The target was chloramphenicol acetyltransferase from Rhodobacterales.

Target sequence: MTTELRPAPSDTPENTTPSALGRSPFSRGHILLRAVWNLTWLLFASWTPPQMRVWRVFLLRLFGAKIGKHADVRGSARVWYPPNLEMADHTILAGGVNCYNMNKITLHTRSIVSQRSFLCGGDHDIRQPDLPLITRPIEIGPDAWVAAEAFIGPGCRVAEGCVVGARAVVMRDLEPWGVYAGNPGRKVSTRVLSR

Starting minibinder sequence: GKKFSDEELNKFLLLFAEYIKANGDGDFDGYDTDYAKEEAKEFMDIKGIDFDSLDKEDKQILVEEFENFLRREQMKKEDEDD

The predicted pose of the binder on its target:
Amino acid sequence: MTTELRPAPSDTPENTTPSALGRSPFSRGHILLRAVWNLTWLLFASWTPPQMRVWRVFLLRLFGAKIGKHADVRGSARVWYPPNLEMADHTILAGGVNCYNMNKITLHTRSIVSQRSFLCGGDHDIRQPDLPLITRPIEIGPDAWVAAEAFIGPGCRVAEGCVVGARAVVMRDLEPWGVYAGNPGRKVSTRVLSR
Amino acid sequence: GKKFSDEELNKFLLLFAEYIKANGDGDFDGYDTDYAKEEAKEFMDIKGIDFDSLDKEDKQILVEEFENFLRREQMKKEDEDD
């Protein structure tokens, strides 16, 4: 069941693209920027050790990402389009994460997206013969945690304090402080803060 | 090796997060994966589980997640020191 979500503002076209049958929906400038970005990350960031955090963040900011204090994006992570990335303070995109931000993807303060998880901002409408591209934003709320090897679908809001368990598949908005697991992701408990 | 169900794995991951919040990062420099692995092993020993007996994939996920939480706590500590 696909959740319909209100699109966020984006540099990326929404609900406009026949990808299998026709022309690219992206301008030549957008395509060139992504090509330069892919090469830049490959040559200057993808191999860097964890200690080179400041360098990796600098490159992302140079290409248009909005990144706060003490954020980390590992070299093995992939950011599809830096201008669509926002990361608040103390956020982590861990190794092997595919940040497929064809629409805006926002990590709010202290959130963690753990290793090899897939933040999928794009899909295709299989109900139409030319399979147009659909893009929707993703939000990872404050103190939220997307554990290893999870999948977050387009338009999903992982609310504050929410936990997406390892290998879970999420295709809808999640409740604050809920713990979600499985495929499809279902609430299995409520996160209790210890104090 | 022993393979956790997804439910079991997620239970331990939640316990990791609370453990690190309560106990801090010790001498973690933010980048030492061997340190994170030893802390994860110690935590699992406390829970009565032999870390080395676990499936390779589960061990990898446990260490990676432990490291992520240690790293975030270290980054918050760096912010305070400035």

All structures and effects described here were computational predictions, and none was confirmed by experiment.

## Variant 1: p.Glu64Leu

The predicted affinity of p.Glu64Leu came out behind that of the starting design, the initial reference. In binder helix 3, Glu64 had rested against target Gln115 and formed a salt bridge with target Arg116. Leucine kept the Gln115 contact but could not pair with the arginine's charge, which probably explained the loss.

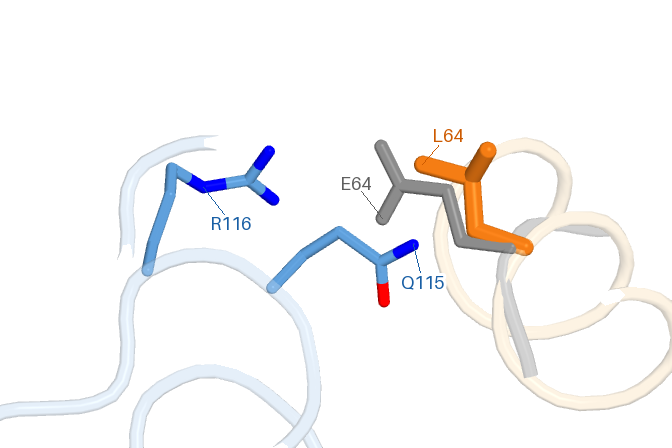
Close-up of p.Glu64Leu, with the old side chain gray, the new one orange, and target Gln115 and Arg116 blue. Throughout, dashed lines are the polar contacts of just the one model drawn; some don't hold up in repeat predictions, and the text doesn't count them.

## Variant 2: p.Tyr31Asp

Relative to the reference, p.Tyr31Asp greatly weakened the predicted association. Tyr31, in a binder loop, had lain against target Pro50 and Gln51. The variant could not be placed reliably on the target. Aromatic rings stack well on proline, and a small, charged aspartate was presumably a poor substitute.

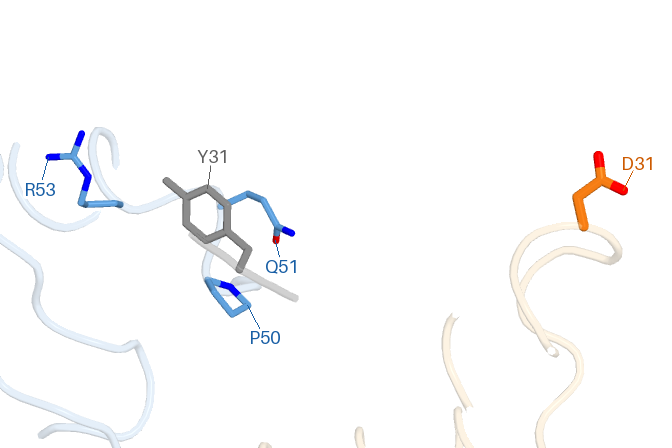
The p.Tyr31Asp variant laid onto the reference pose, with target Pro50, Gln51 and Arg53.

## Variant 3: p.Arg72Met

Put simply, p.Arg72Met was predicted to make this binder stick much less tightly. In binder helix 3, Arg72 had hydrogen-bonded to the backbone of target Arg110 and leaned on both Arg110 and Ile112. Methionine's side chain could not donate that bond, but with no dependable model of the complex, the cause remained uncertain.

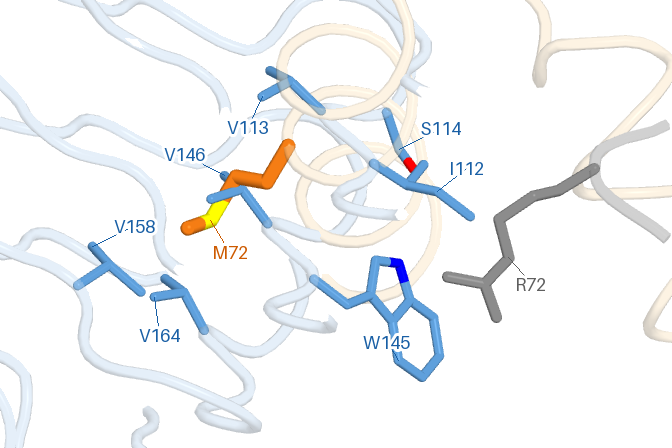
The p.Arg72Met variant laid onto the reference pose, with target residues including Ile112, Ser114 and Trp145.

## Variant 4: p.Asp6Leu

Set against the reference, p.Asp6Leu came out about even in computed affinity and was not kept. In binder helix 1, Asp6's salt bridge to target Arg167 gave way to leucine packing against the same arginine, perhaps a fair trade. Elsewhere, binder Glu18 lost its hydrogen bonds to target Ser194, while binder Met75 reached target Arg53.

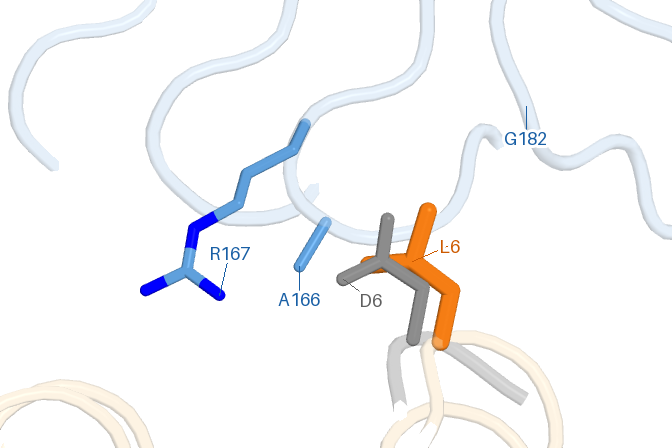
The p.Asp6Leu replacement beside target Ala166, Arg167 and Gly182.

## Variant 5: p.Phe69Gln

Relative to the reference, p.Phe69Gln strengthened the modelled association. Phe69, in binder helix 3, had pressed against target Ile112 and Trp145, whereas glutamine only grazed them. Binder Ala17 took over from Leu14 against target Trp145, and binder Lys76 left target His90. A slimmer, polar side chain may have let the helices settle better around the tryptophan, though the contacts alone did not establish this. This variant became the reference.

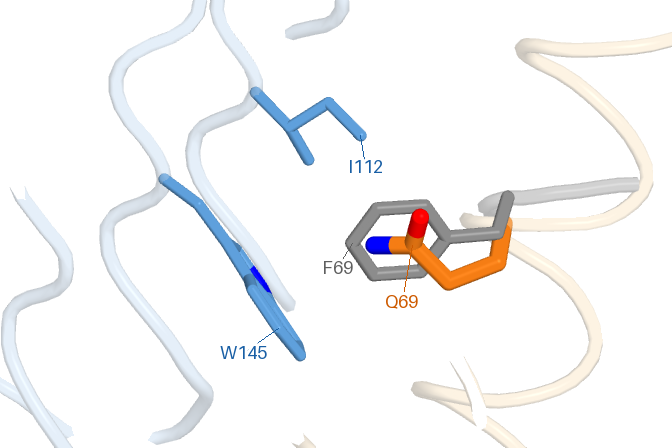
The p.Phe69Gln replacement beside target Ile112 and Trp145.

## Variant 6: p.Tyr31Asp

With Gln69 in place, p.Tyr31Asp was predicted to make the binder hold on far less tightly. The aspartate in the binder loop still met target Pro50 and Gln51, as tyrosine had. Reaching these residues was apparently not enough, and the broad, uncharged ring probably suited them better.

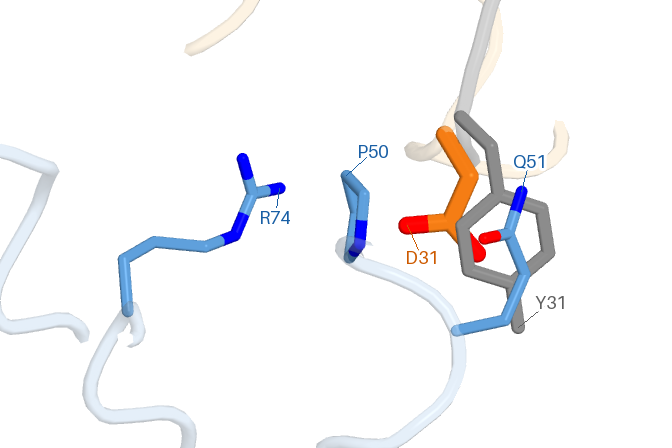
The p.Tyr31Asp replacement with target Pro50, Gln51 and Arg74.

## Variant 7: p.Gly26Pro

The predicted affinity of p.Gly26Pro fell behind that of the reference. Neither residue at this binder loop position made lasting contact with the target, and binder Glu18 even regained a hydrogen bond to the backbone of target Ser194. The contacts did not explain the result, although proline may have restricted a loop that needed glycine's flexibility.

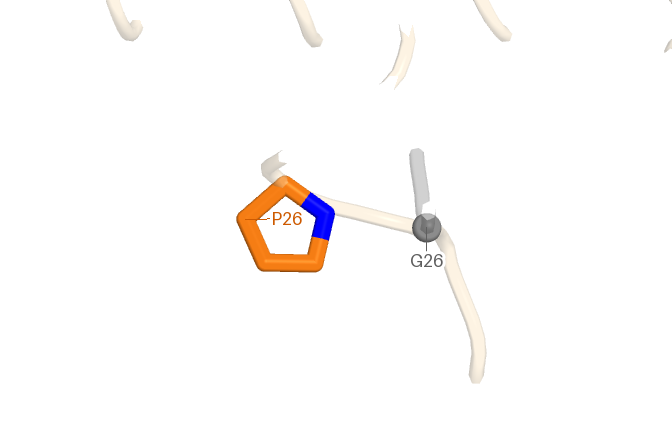
The p.Gly26Pro site, with the old binder laid onto the new pose and no target residue near enough to draw.

## Variant 8: p.Glu64Tyr

Compared with the reference, p.Glu64Tyr sharply weakened the computed association. Tyrosine lay against target Gln115 and Arg116 and hydrogen-bonded to the arginine, while binder Asn68 gained contact with target Ile112. As with leucine, however, the salt bridge was gone, suggesting that negative charge mattered more here than added packing.

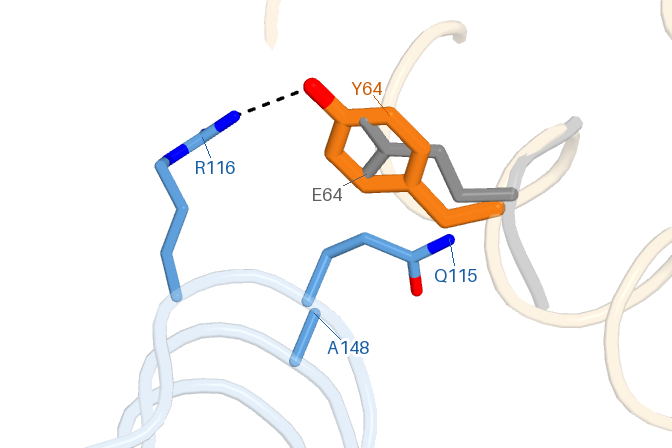
The p.Glu64Tyr replacement with target Gln115, Arg116 and Ala148.

## Variant 9: p.Glu78Val

In short, p.Glu78Val was expected to leave the binder sticking about as before, and it was not kept. Late in binder helix 3, Glu78 had formed a salt bridge with target Arg53, whereas valine merely brushed target His70. Binder Leu14 regained target Trp145, and binder Met75 lost target His90 and Ile92. This salt bridge seemed dispensable.

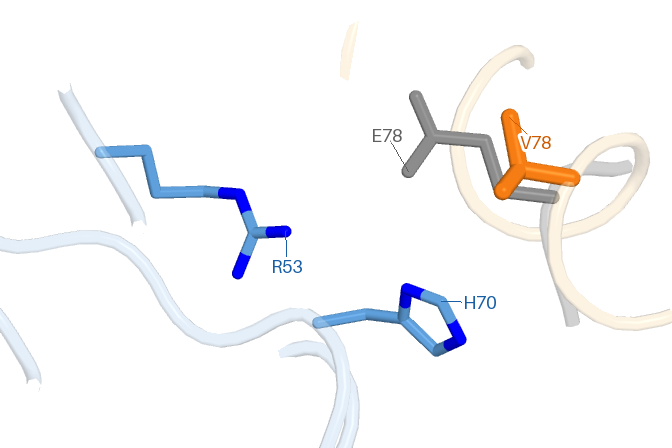
The p.Glu78Val replacement near target Arg53 and His70.

## Variant 10: p.Glu65Val

The modelled affinity of p.Glu65Val came out far behind that of the reference. In binder helix 3, Glu65 had hydrogen-bonded to target Ser114, Trp145 and the Ala148 backbone, while nestling against Trp145 and Ala147. No trustworthy bound arrangement emerged for the variant, probably because valine's nonpolar side chain could make none of those bonds.

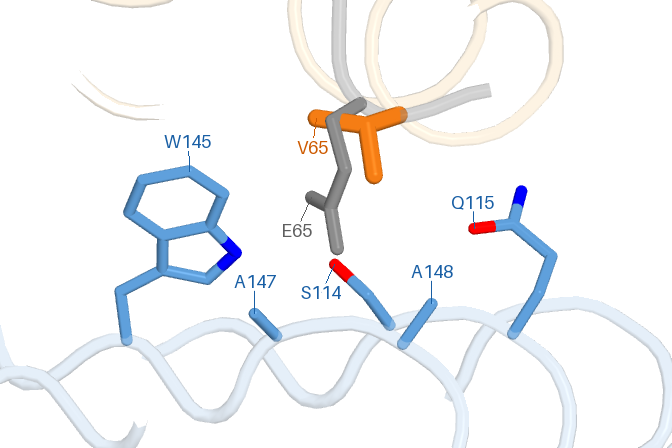
The p.Glu65Val replacement among target Ser114, Gln115, Trp145, Ala147 and Ala148.

## Variant 11: p.Glu65Ala

Relative to the reference, p.Glu65Ala greatly weakened the predicted association. Alanine removed the same hydrogen-bonding group, and the binder's placement was again uncertain. Since so small a residue was unlikely to clash, the missing carboxylate was the likelier explanation for both results at this position.

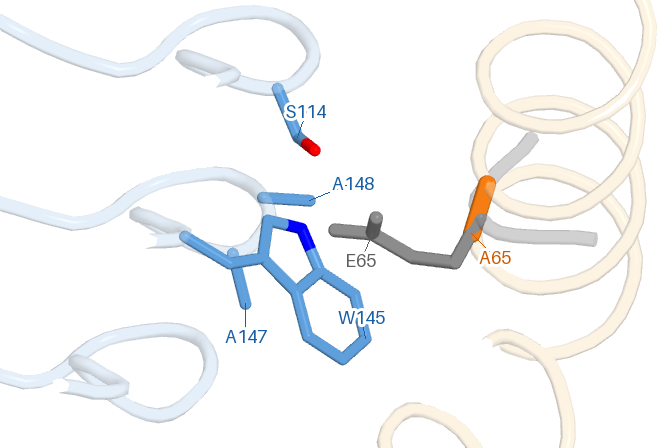
The p.Glu65Ala replacement among target Ser114, Trp145, Ala147 and Ala148.

## Variant 12: p.Leu9Ala

Put simply, p.Leu9Ala made the binder stick far less tightly in the prediction. Leu9, in binder helix 1, had only skimmed target Ala166 and Arg167, and alanine made no consistent contact. Binder Asp6 also lost its salt bridge to target Arg167, and binder Met75 left target His90. Leucine may therefore have helped position its helix, despite contributing little direct contact.

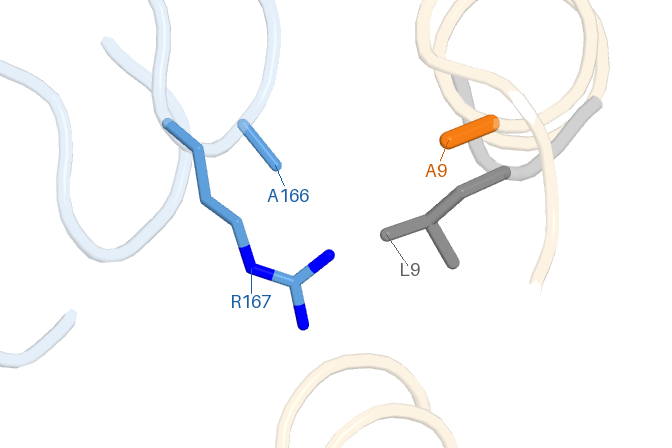
The p.Leu9Ala replacement near target Ala166 and Arg167.

## Variant 13: p.Leu13Lys

Set against the reference, p.Leu13Lys came out far behind in predicted affinity. Leu13, in binder helix 1, had sat against target Trp145, and the variant yielded no reliable complex. Burying a charge at this hydrophobic contact was probably too costly.

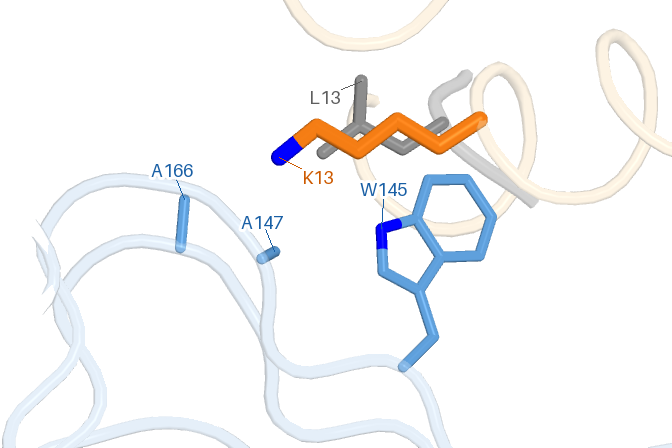
The p.Leu13Lys replacement with target Trp145, Ala147 and Ala166.

## Variant 14: p.Gln69Val

Relative to the reference, p.Gln69Val weakened the computed association. Valine made fuller contact with target Trp145 than glutamine had. Among other shifts, binder Lys76 gained target His90 and Arg110, while binder Met75 lost His90. Both phenylalanine and valine thus trailed glutamine, suggesting that polarity served this position better than hydrophobic packing.

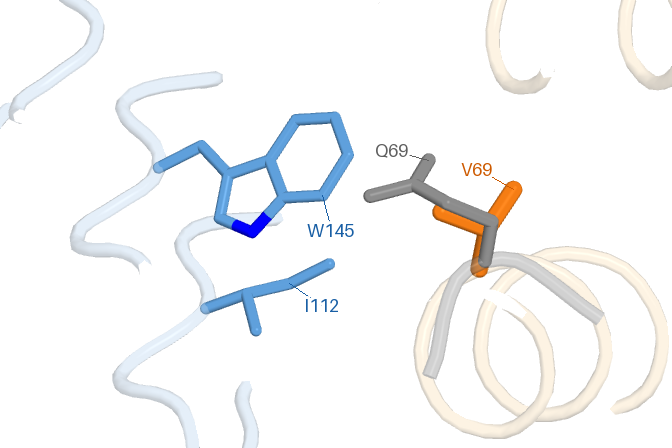
The p.Gln69Val replacement beside target Ile112 and Trp145.

## Variant 15: p.Arg72Met

On the reference carrying Gln69, p.Arg72Met was predicted to make the binder stick more tightly, and it was kept. Methionine gave up the hydrogen bond to the target Arg110 backbone but stayed against Arg110 and Ile112 and extended to target His90 and Ile92. Binder Asn68 also gained target Ile112. Wider packing and the removal of a positive charge near target Arg191 plausibly explained the gain. The same replacement had fared very badly with binder Phe69, so its effect depended on position 69, about one helical turn away.

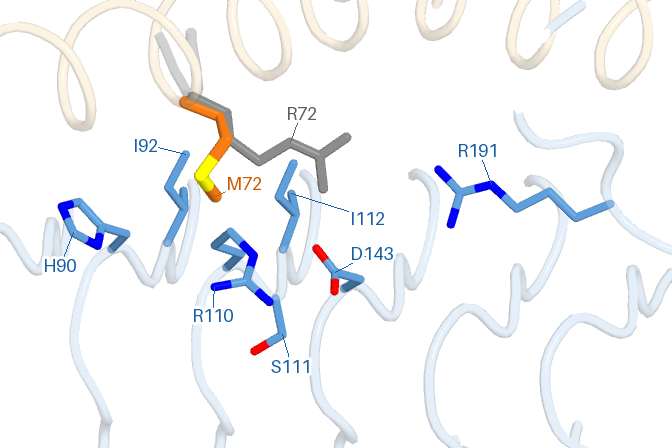
The p.Arg72Met replacement with target residues including His90, Ile92, Arg110, Ile112 and Arg191.

## What the predictions favored

The best design combined p.Phe69Gln and p.Arg72Met, and its predicted binding was far better than that of the start.

Final sequence: GKKFSDEELNKFLLLFAEYIKANGDGDFDGYDTDYAKEEAKEFMDIKGIDFDSLDKEDKQILVEEFENQLRMEQMKKEDEDD

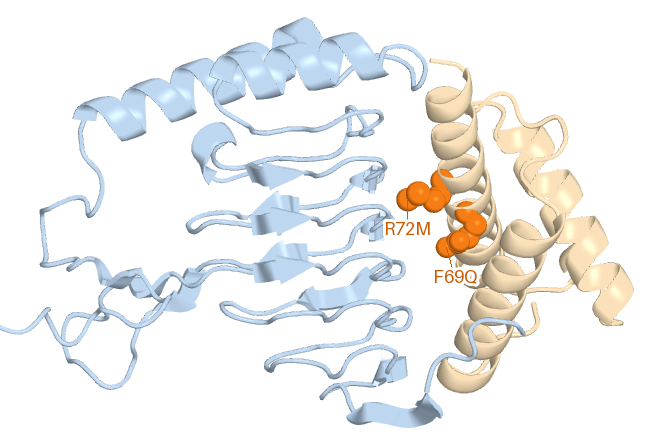
The whole final complex, with the target pale blue, the binder pale orange, and the side chains changed by p.Phe69Gln and p.Arg72Met as orange spheres.

The predictions favored an interface built around target Trp145, with binder Glu65 supplying hydrogen bonds and binder Leu13 a hydrophobic surface. They also favored a negative charge at binder position 64 facing target Arg116, a tyrosine ring at 31 against target Pro50 and Gln51, and leucine's bulk at 9. Glutamine was preferred at binder position 69, and alongside it, a neutral, flexible methionine at 72 covering target Ile92 and Ile112. Binder positions 6 and 78 each tolerated a hydrophobic replacement without benefit.

The predictions disfavored removing the binder's carboxylate at 64 or 65, placing lysine at 13 or aspartate at 31, shrinking Leu9, introducing proline at 26 or valine at 69, and pairing Met72 with Phe69. Extra contacts alone were an unreliable guide, and the value of a replacement could reverse when a neighbor changed.